# Substitutions in a nanobody against a bacterial nucleotidyltransferase domain-containing protein

The target was a bacterial nucleotidyltransferase domain-containing protein: MKRIEDIDTGLKPQVIAAIRGVLLEYPEIESAILYGSRATGQWRRASDIDLTLTGKSLTYARLCEIDYELDELLLPWKIDLSILHQIKNPELVRRIEIDGVLLYEAHTKDETVTPSVSGNTS

The starting nanobody, numbered sequentially rather than by an antibody scheme, was: QVQLQESGGGLVQPGGSLRLSCAASGSISIILLMGWYRQPPGKQREWVATINYLLRPFYADSVKGRFAISRDNAKNTVYLQMNDLKPEDTAVYYCNALQGEDFSWGQGTQVTVSS

This is the structural model for those sequences.
Amino acid sequence: MKRIEDIDTGLKPQVIAAIRGVLLEYPEIESAILYGSRATGQWRRASDIDLTLTGKSLTYARLCEIDYELDELLLPWKIDLSILHQIKNPELVRRIEIDGVLLYEAHTKDETVTPSVSGNTS
Amino acid sequence: QVQLQESGGGLVQPGGSLRLSCAASGSISIILLMGWYRQPPGKQREWVATINYLLRPFYADSVKGRFAISRDNAKNTVYLQMNDLKPEDTAVYYCNALQGEDFSWGQGTQVTVSS
């Protein structure tokens, strides 16, 4: 998957850092994927930030908390937030897989993952 | 149209401190983000720190714990307190602001850390 540093999304590093700063506070988040017009290079100045999260432990209640914290950044763009494995539209999932840009990736804490499940993504 | 003016740069010894200031003027409403970038000699400009209108700060890993960003919303001014300065902190420091969807940049102030 392409990394956000390598793509012209129209988002300056301080905007990306602000978003990452919120996501860092939620250990349930494994990654955040930017998609839509900003990921494809077809953005306008007013384009939304279409963002989907990965993480086995993410819940709708947690998503609402994250959404509230992102709103508190007071950015001028709407952040459309979702959980990837909860998206029901298969065409949208395919577009995210093709065009998605990695905005955030969590580091696993330096503790054992045993007896952790082998599948960290699904 | 926001205009930004940095001040406070200079020459300092390693381990020393400097405080940068940046005042905004022009057509000001609500400046959503204020912050600092730097350009080391021969390198690309890199992000340092940002603070939002609600005073929530964000830092690059290289400066966490050494630098502190703050802002005065009444004066439309952002500050960068730089402590425990190292030779690798030598750069031109640029102020940056986001109002609406528009980013504005200052002209920069030189910080040199040398014995």

All structures and effects on binding described here were computed, and none was measured.

## N52D, L54F and E101S

Carrying N52D, L54F and E101S, the complex was predicted to be far less stable than the starting design, our first baseline. In the binder's CDR2, N52 had grazed the target's E72 and L73 while L54 lay against L74. In CDR3, E101 had rested on the target's A46, P76 and W77. The variant could not be placed reliably, and no single substitution could be blamed.

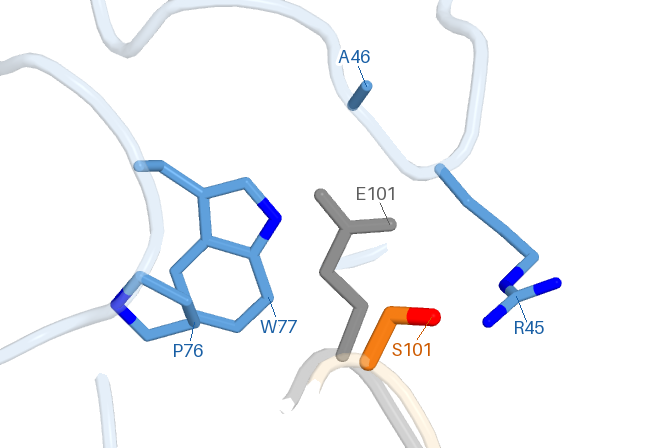
E101S overlaid on the earlier pose near R45, A46, P76 and W77, with the old side chain gray, the new one orange and target residues blue. The close-ups each come from a single predicted structure, whose polar contacts are dashed; the text counts only contacts that most of the models share.

## L33V

My guess from the model was that L33V greatly weakened binding. L33, in CDR1, had packed against the target's L75, and with valine no convincing pose emerged. Valine is equally apolar but one carbon shorter, so reach may have mattered here.

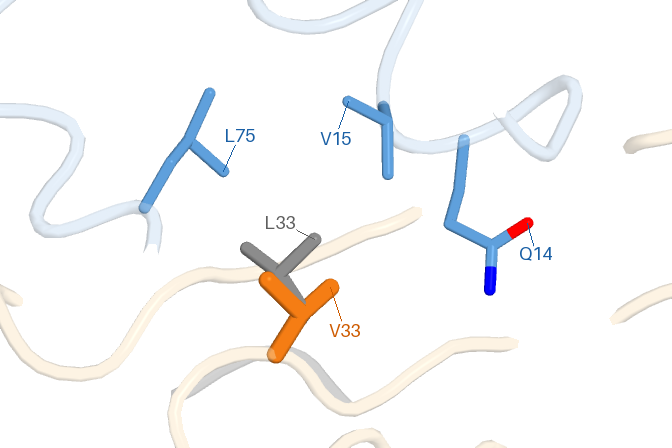
L33V overlaid on the earlier pose, beside target Q14, V15 and L75.

## L54H and R56K

Judged against the baseline, the predicted hold of the L54H/R56K variant was far looser, and its position was uncertain. L54 had covered the target's L74, while R56, also in CDR2, had bridged the helical glutamates E25 and E69. Histidine is more polar than leucine, and lysine keeps arginine's charge without its broad guanidinium group. Either difference could have contributed.

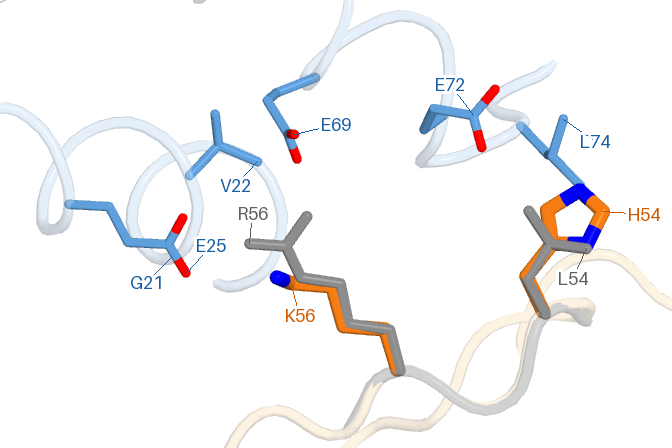
R56K and L54H overlaid on the earlier pose, near target E25, E69, E72 and L74.

## R56P

The R56P variant's computed affinity sank far below the baseline, with no dependable pose. Proline cannot make arginine's salt bridges to the target's E25 and E69, and it also constrains the backbone. Both effects plausibly counted against it.

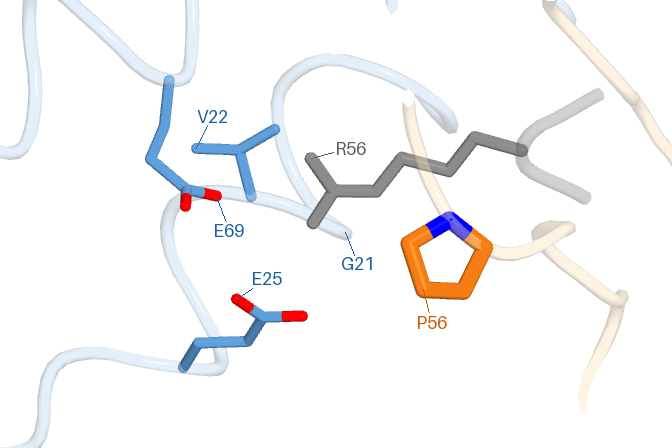
R56P with target G21, V22, E25 and E69.

## L33P

Within the binder, L33P sharply decreased the predicted affinity and left the docking unresolved. Like valine, proline lacks the length with which leucine had reached the target's L75. The two results together suggested that this position needed a full-sized hydrophobic side chain.

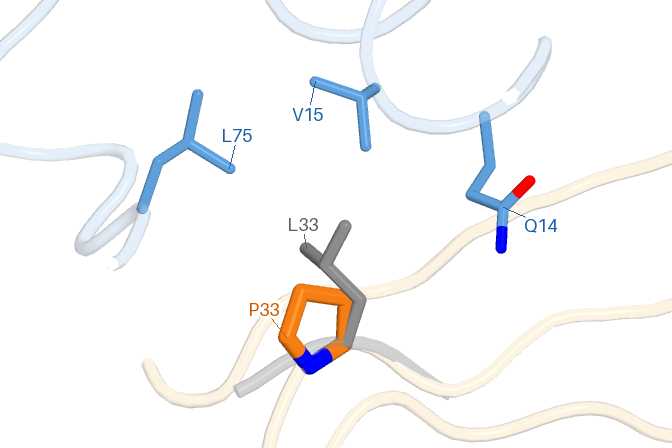
L33P overlaid on the earlier pose, beside target Q14, V15 and L75.

## L54F, F58Y and L98M

With L54F, F58Y and L98M, the modelled grip loosened greatly. All three original residues had met apolar parts of the target: L54 at L74, F58 of CDR2 at A18 and L73, and L98 of CDR3 at P76 and W77. The replacements looked conservative, but they added bulk, a hydroxyl and flexibility, respectively. Without a credible pose, I could not tell which mattered.

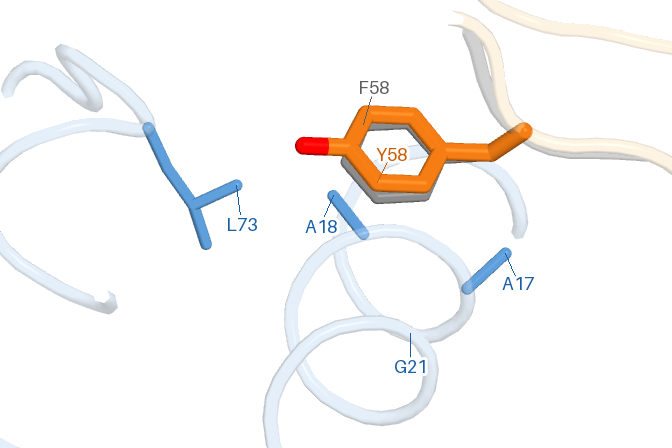
F58Y overlaid on the earlier pose, near target A17, A18, G21 and L73.

## R56W and D102W

Carrying R56W and D102W, the complex appeared less stable than the baseline in the prediction, and its geometry was unreliable. R56 had paired with the target's E25 and E69, and D102, in CDR3, with R45. Neutral tryptophans cannot form those salt bridges, which offered a likely explanation.

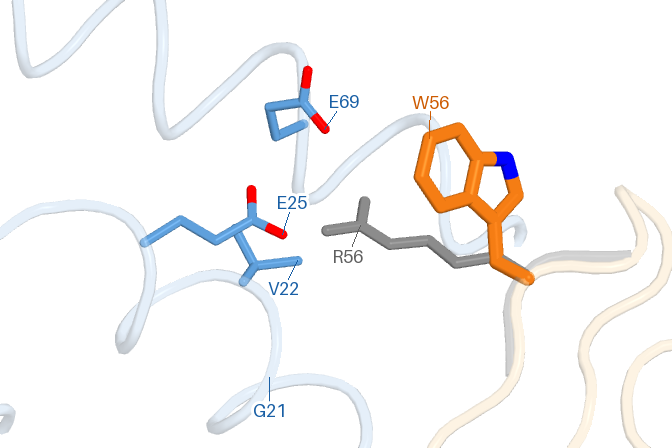
R56W overlaid on the earlier pose, near target G21, V22, E25 and E69.

## E101Y

My reading of the prediction was that E101Y greatly strengthened binding. Tyrosine kept glutamate's contacts with the target's A46, P76 and W77 and added packing against R45. Elsewhere, the binder's T50 gained a hydrogen bond to Q14. The proline and tryptophan rings probably suited a large side chain without a carboxylate better than they suited glutamate. This variant became the baseline.

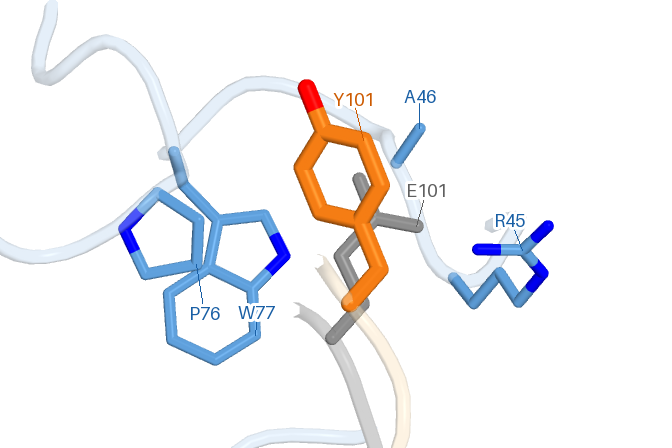
E101Y with target R45, A46, P76 and W77.

## L32K, F58S and G100A

Against the new baseline, the L32K/F58S/G100A variant's computed hold was far looser, and no clear binding mode remained. L32, in CDR1, had leaned on the target's P76, which G100 of CDR3 only brushed. F58 had covered A18 and L73. Giving up that ring for a small polar serine seemed costly, although the three substitutions could not be separated.

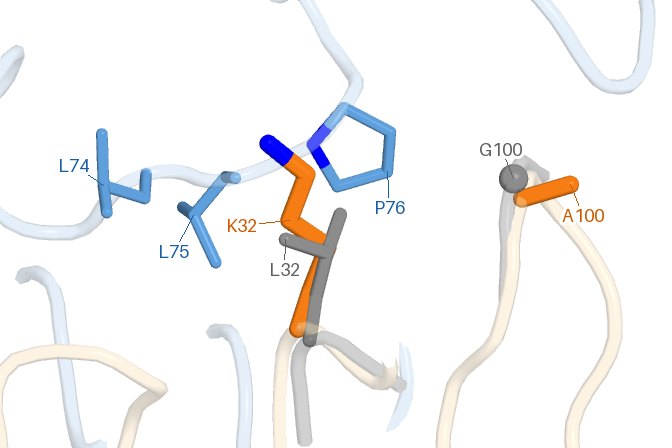
L32K and G100A near target L74, L75 and P76.

## R56A and F103D

The predicted affinity of the R56A/F103D variant fell far below the baseline, and the model settled on no trustworthy pose. In this baseline structure R56 only skimmed the target's G21, V22 and L73, whereas F103, in CDR3, packed against K12, Q14 and W77. Aspartate would put a short, charged group where a ring had been, though the loss of arginine may also have hurt.

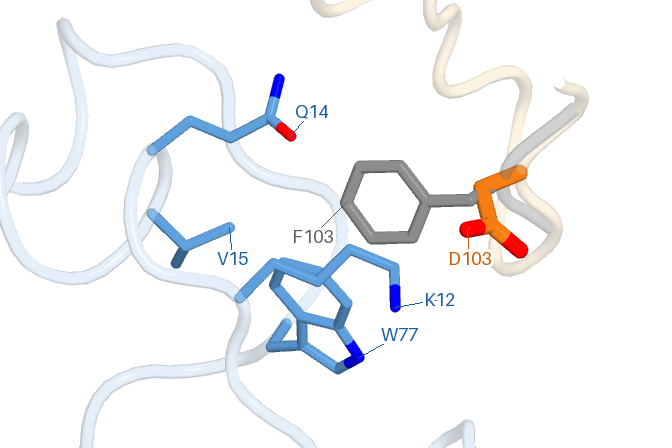
F103D overlaid on the earlier pose, near target K12, Q14, V15 and W77.

## L32A and L54K

Together, L32A and L54K increased the binder's predicted affinity. A32 gave up leucine's packing on the target's P76, only grazing it and L74. K54 still lay against L74 and added a salt bridge to E72. Lysine seemed well matched, with an aliphatic stem for the leucine and a charged tip for the glutamate, though its share of the gain was not isolated.

The binder's L33 also picked up Q14 and V15, and R56 hydrogen-bonded to the G21 backbone, while T50 lost its hydrogen bond to Q14. Both substitutions were carried forward.

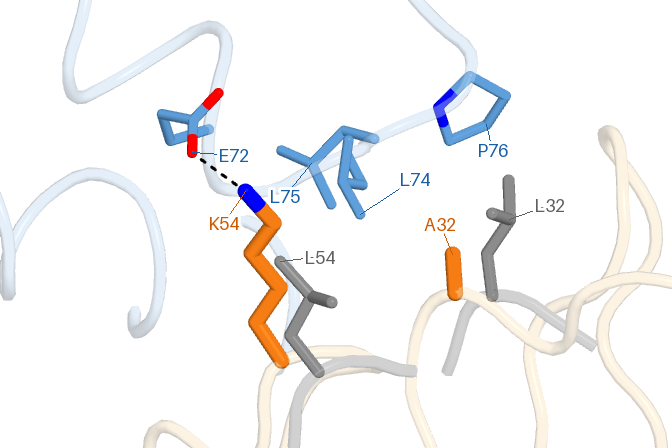
L54K and L32A with target E72, L74, L75 and P76.

## K54N and Y101K

With K54N and Y101K, the computed grip loosened. N54 stayed on the target's L74 but traded the E72 salt bridge for a hydrogen bond to that residue's backbone. K101 kept all of tyrosine's packing partners and added a hydrogen bond to the P76 backbone. The binder's framework W105 lost contact with K12. I suspected the missing salt bridge, although placing lysine beside the target's R45 might also have been unfavorable.

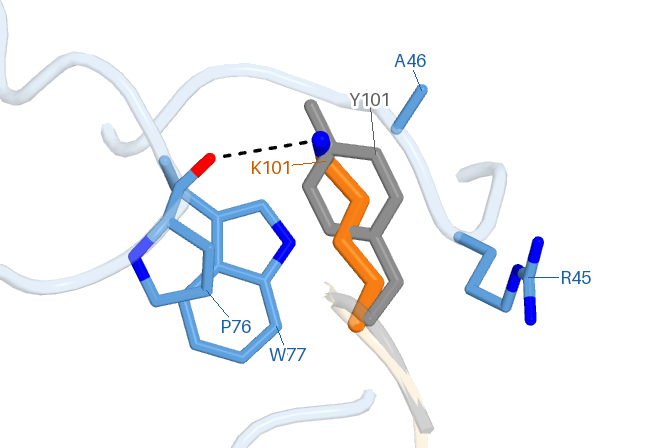
Y101K with target R45, A46, P76 and W77.

## N52S, G100D and F103Y

Carrying N52S, G100D and F103Y, the complex was predicted to be more stable than the baseline. N52 had by now formed a hydrogen bond to the target's L73 backbone, which S52 lost, and D100 remained as peripheral to P76 as glycine had been. Y103 kept the packing on K12, Q14 and V15, lost W77, and gained a hydrogen bond to the K12 backbone.

Elsewhere, the binder's L33 reached A18 and K54 packed against E72. R56 made a salt bridge with E69 in place of one with E25 and released the G21 backbone. A ring that also bonded to the target's loop was an appealing explanation, but the credit belonged to the trio, which formed the new baseline.

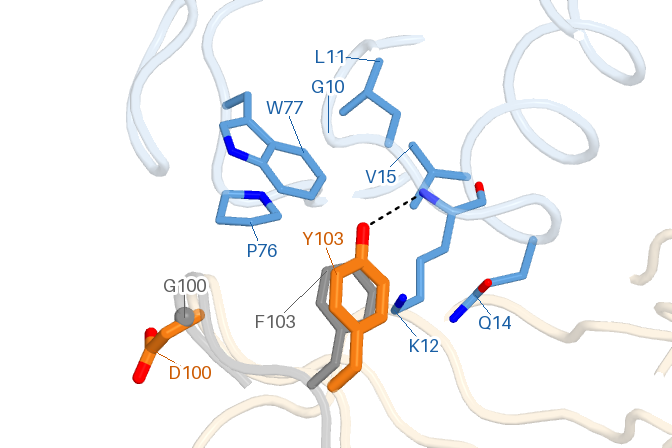
F103Y and G100D near target K12, Q14, V15, P76 and W77.

## Y101R

My guess from the calculation was that Y101R left binding about unchanged, and tyrosine stayed. Arginine packed on the same target residues, R45, A46, P76 and W77, and hydrogen-bonded to the P76 backbone. R56 also regained its bond to the G21 backbone, yet these additions brought no evident benefit. Position 101 apparently needed no aromatic ring and could tolerate a positive charge.

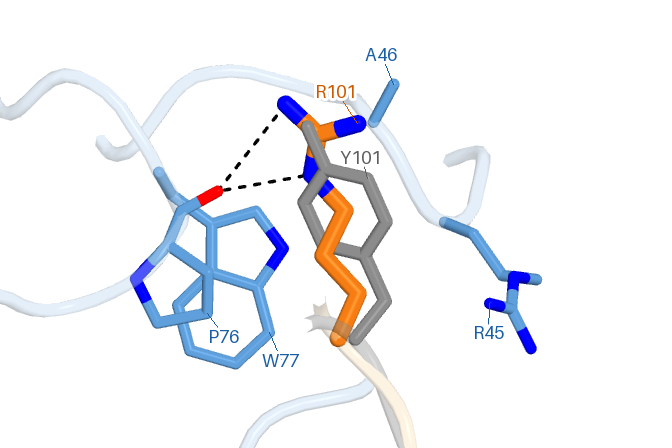
Y101R with target R45, A46, P76 and W77.

## S52A

Judged against the baseline, the S52A variant's modelled hold was neither firmer nor looser. Both side chains made only glancing contact with the target's L73, so the serine hydroxyl probably contributed little. The binder's L33 lost its contact with A18 at no apparent cost. Serine was retained.

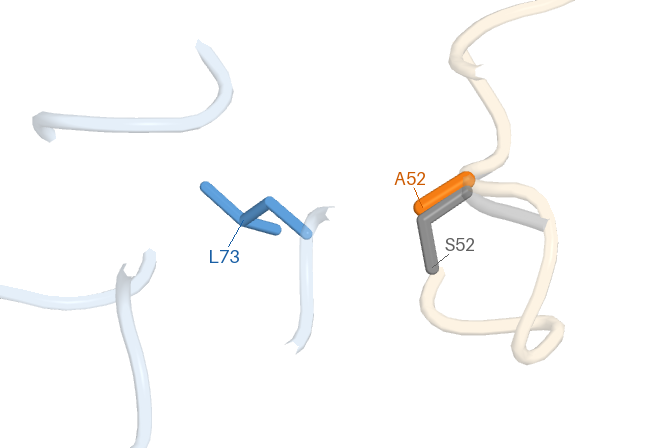
S52A beside target L73.

## T50Y and L98V

The T50Y/L98V variant's expected affinity dropped far below the baseline. Y50, in CDR2, still packed on the target's Q14, and V98 added Q14 and P76 to leucine's contact with W77. The binder also gained contacts from A32 to L75, Y101 to the P76 backbone and Y103 to W77.

However, framework Y37 lost its hydrogen bond to the Q14 backbone, and framework W47 no longer packed on Q14. I inferred that the pair had disturbed the fit around this glutamine, perhaps through tyrosine's bulk, and that extra contacts could not compensate.

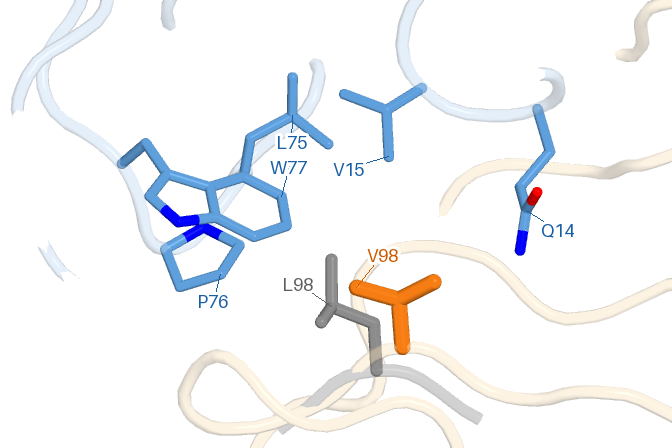
L98V with target Q14, V15, L75, P76 and W77.

## N96S and Y101L

Within the binder, N96S and Y101L did not appreciably alter the predicted affinity, and neither was kept. S96, in CDR3, preserved asparagine's hydrogen bond to the target's Q14, although the binder's Y37 lost its bond to that side chain. L101 covered R45, A46, P76 and W77 as tyrosine had, again suggesting that several sizeable side chains could serve there.

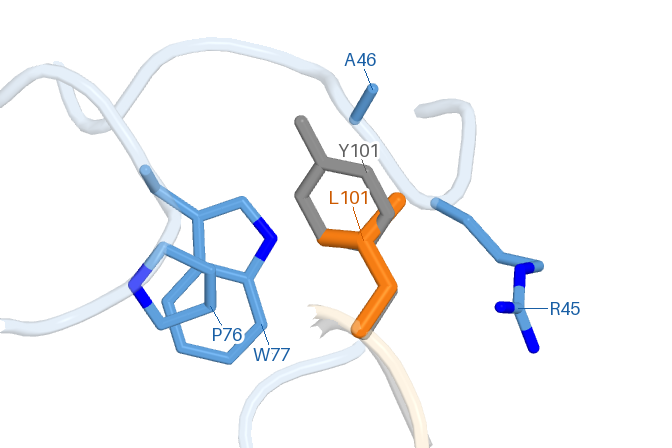
Y101L with target R45, A46, P76 and W77.

## What this target wants from a binder

The best design carried L32A, N52S, L54K, G100D, E101Y and F103Y. It had a confidently modelled interface and was predicted to bind far better than the start.

Its sequence was: QVQLQESGGGLVQPGGSLRLSCAASGSISIIALMGWYRQPPGKQREWVATISYKLRPFYADSVKGRFAISRDNAKNTVYLQMNDLKPEDTAVYYCNALQDYDYSWGQGTQVTVSS

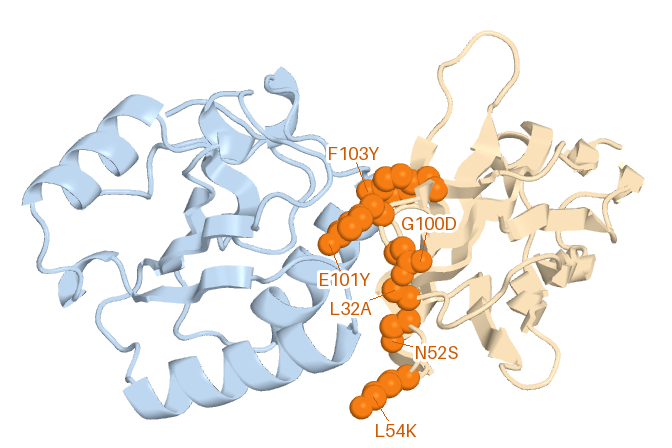
The final complex, with the target pale blue, the binder pale orange and side chains that differ from the start as orange spheres.

The predictions favored a binder that enclosed the target's helical Q14, with hydrogen bonds from Y37 and N96 and packing from L33, W47, T50 and Y103. They also favored hydrophobic side chains at 33, 58 and 98, facing the target's L75, A18/L73 and W77, respectively. Position 101 suited a sizeable, non-acidic residue against P76 and W77: tyrosine gave the one isolated gain, and arginine, or leucine alongside N96S, did about as well.

Charge pairing in the best model came from the binder's K54 to E72, R56 to E69 and D102 to R45, while Y103 combined an aromatic ring with a bond to the K12 backbone. Position 52 accepted either serine or alanine.

The predictions argued against shortening L33 and against replacing R56, since every variant that did either fared worse, although only proline was tested alone at 56. More tentatively, because these substitutions came in combinations, they disfavored bulk at 50 and the loss of the ring at 58 or 103.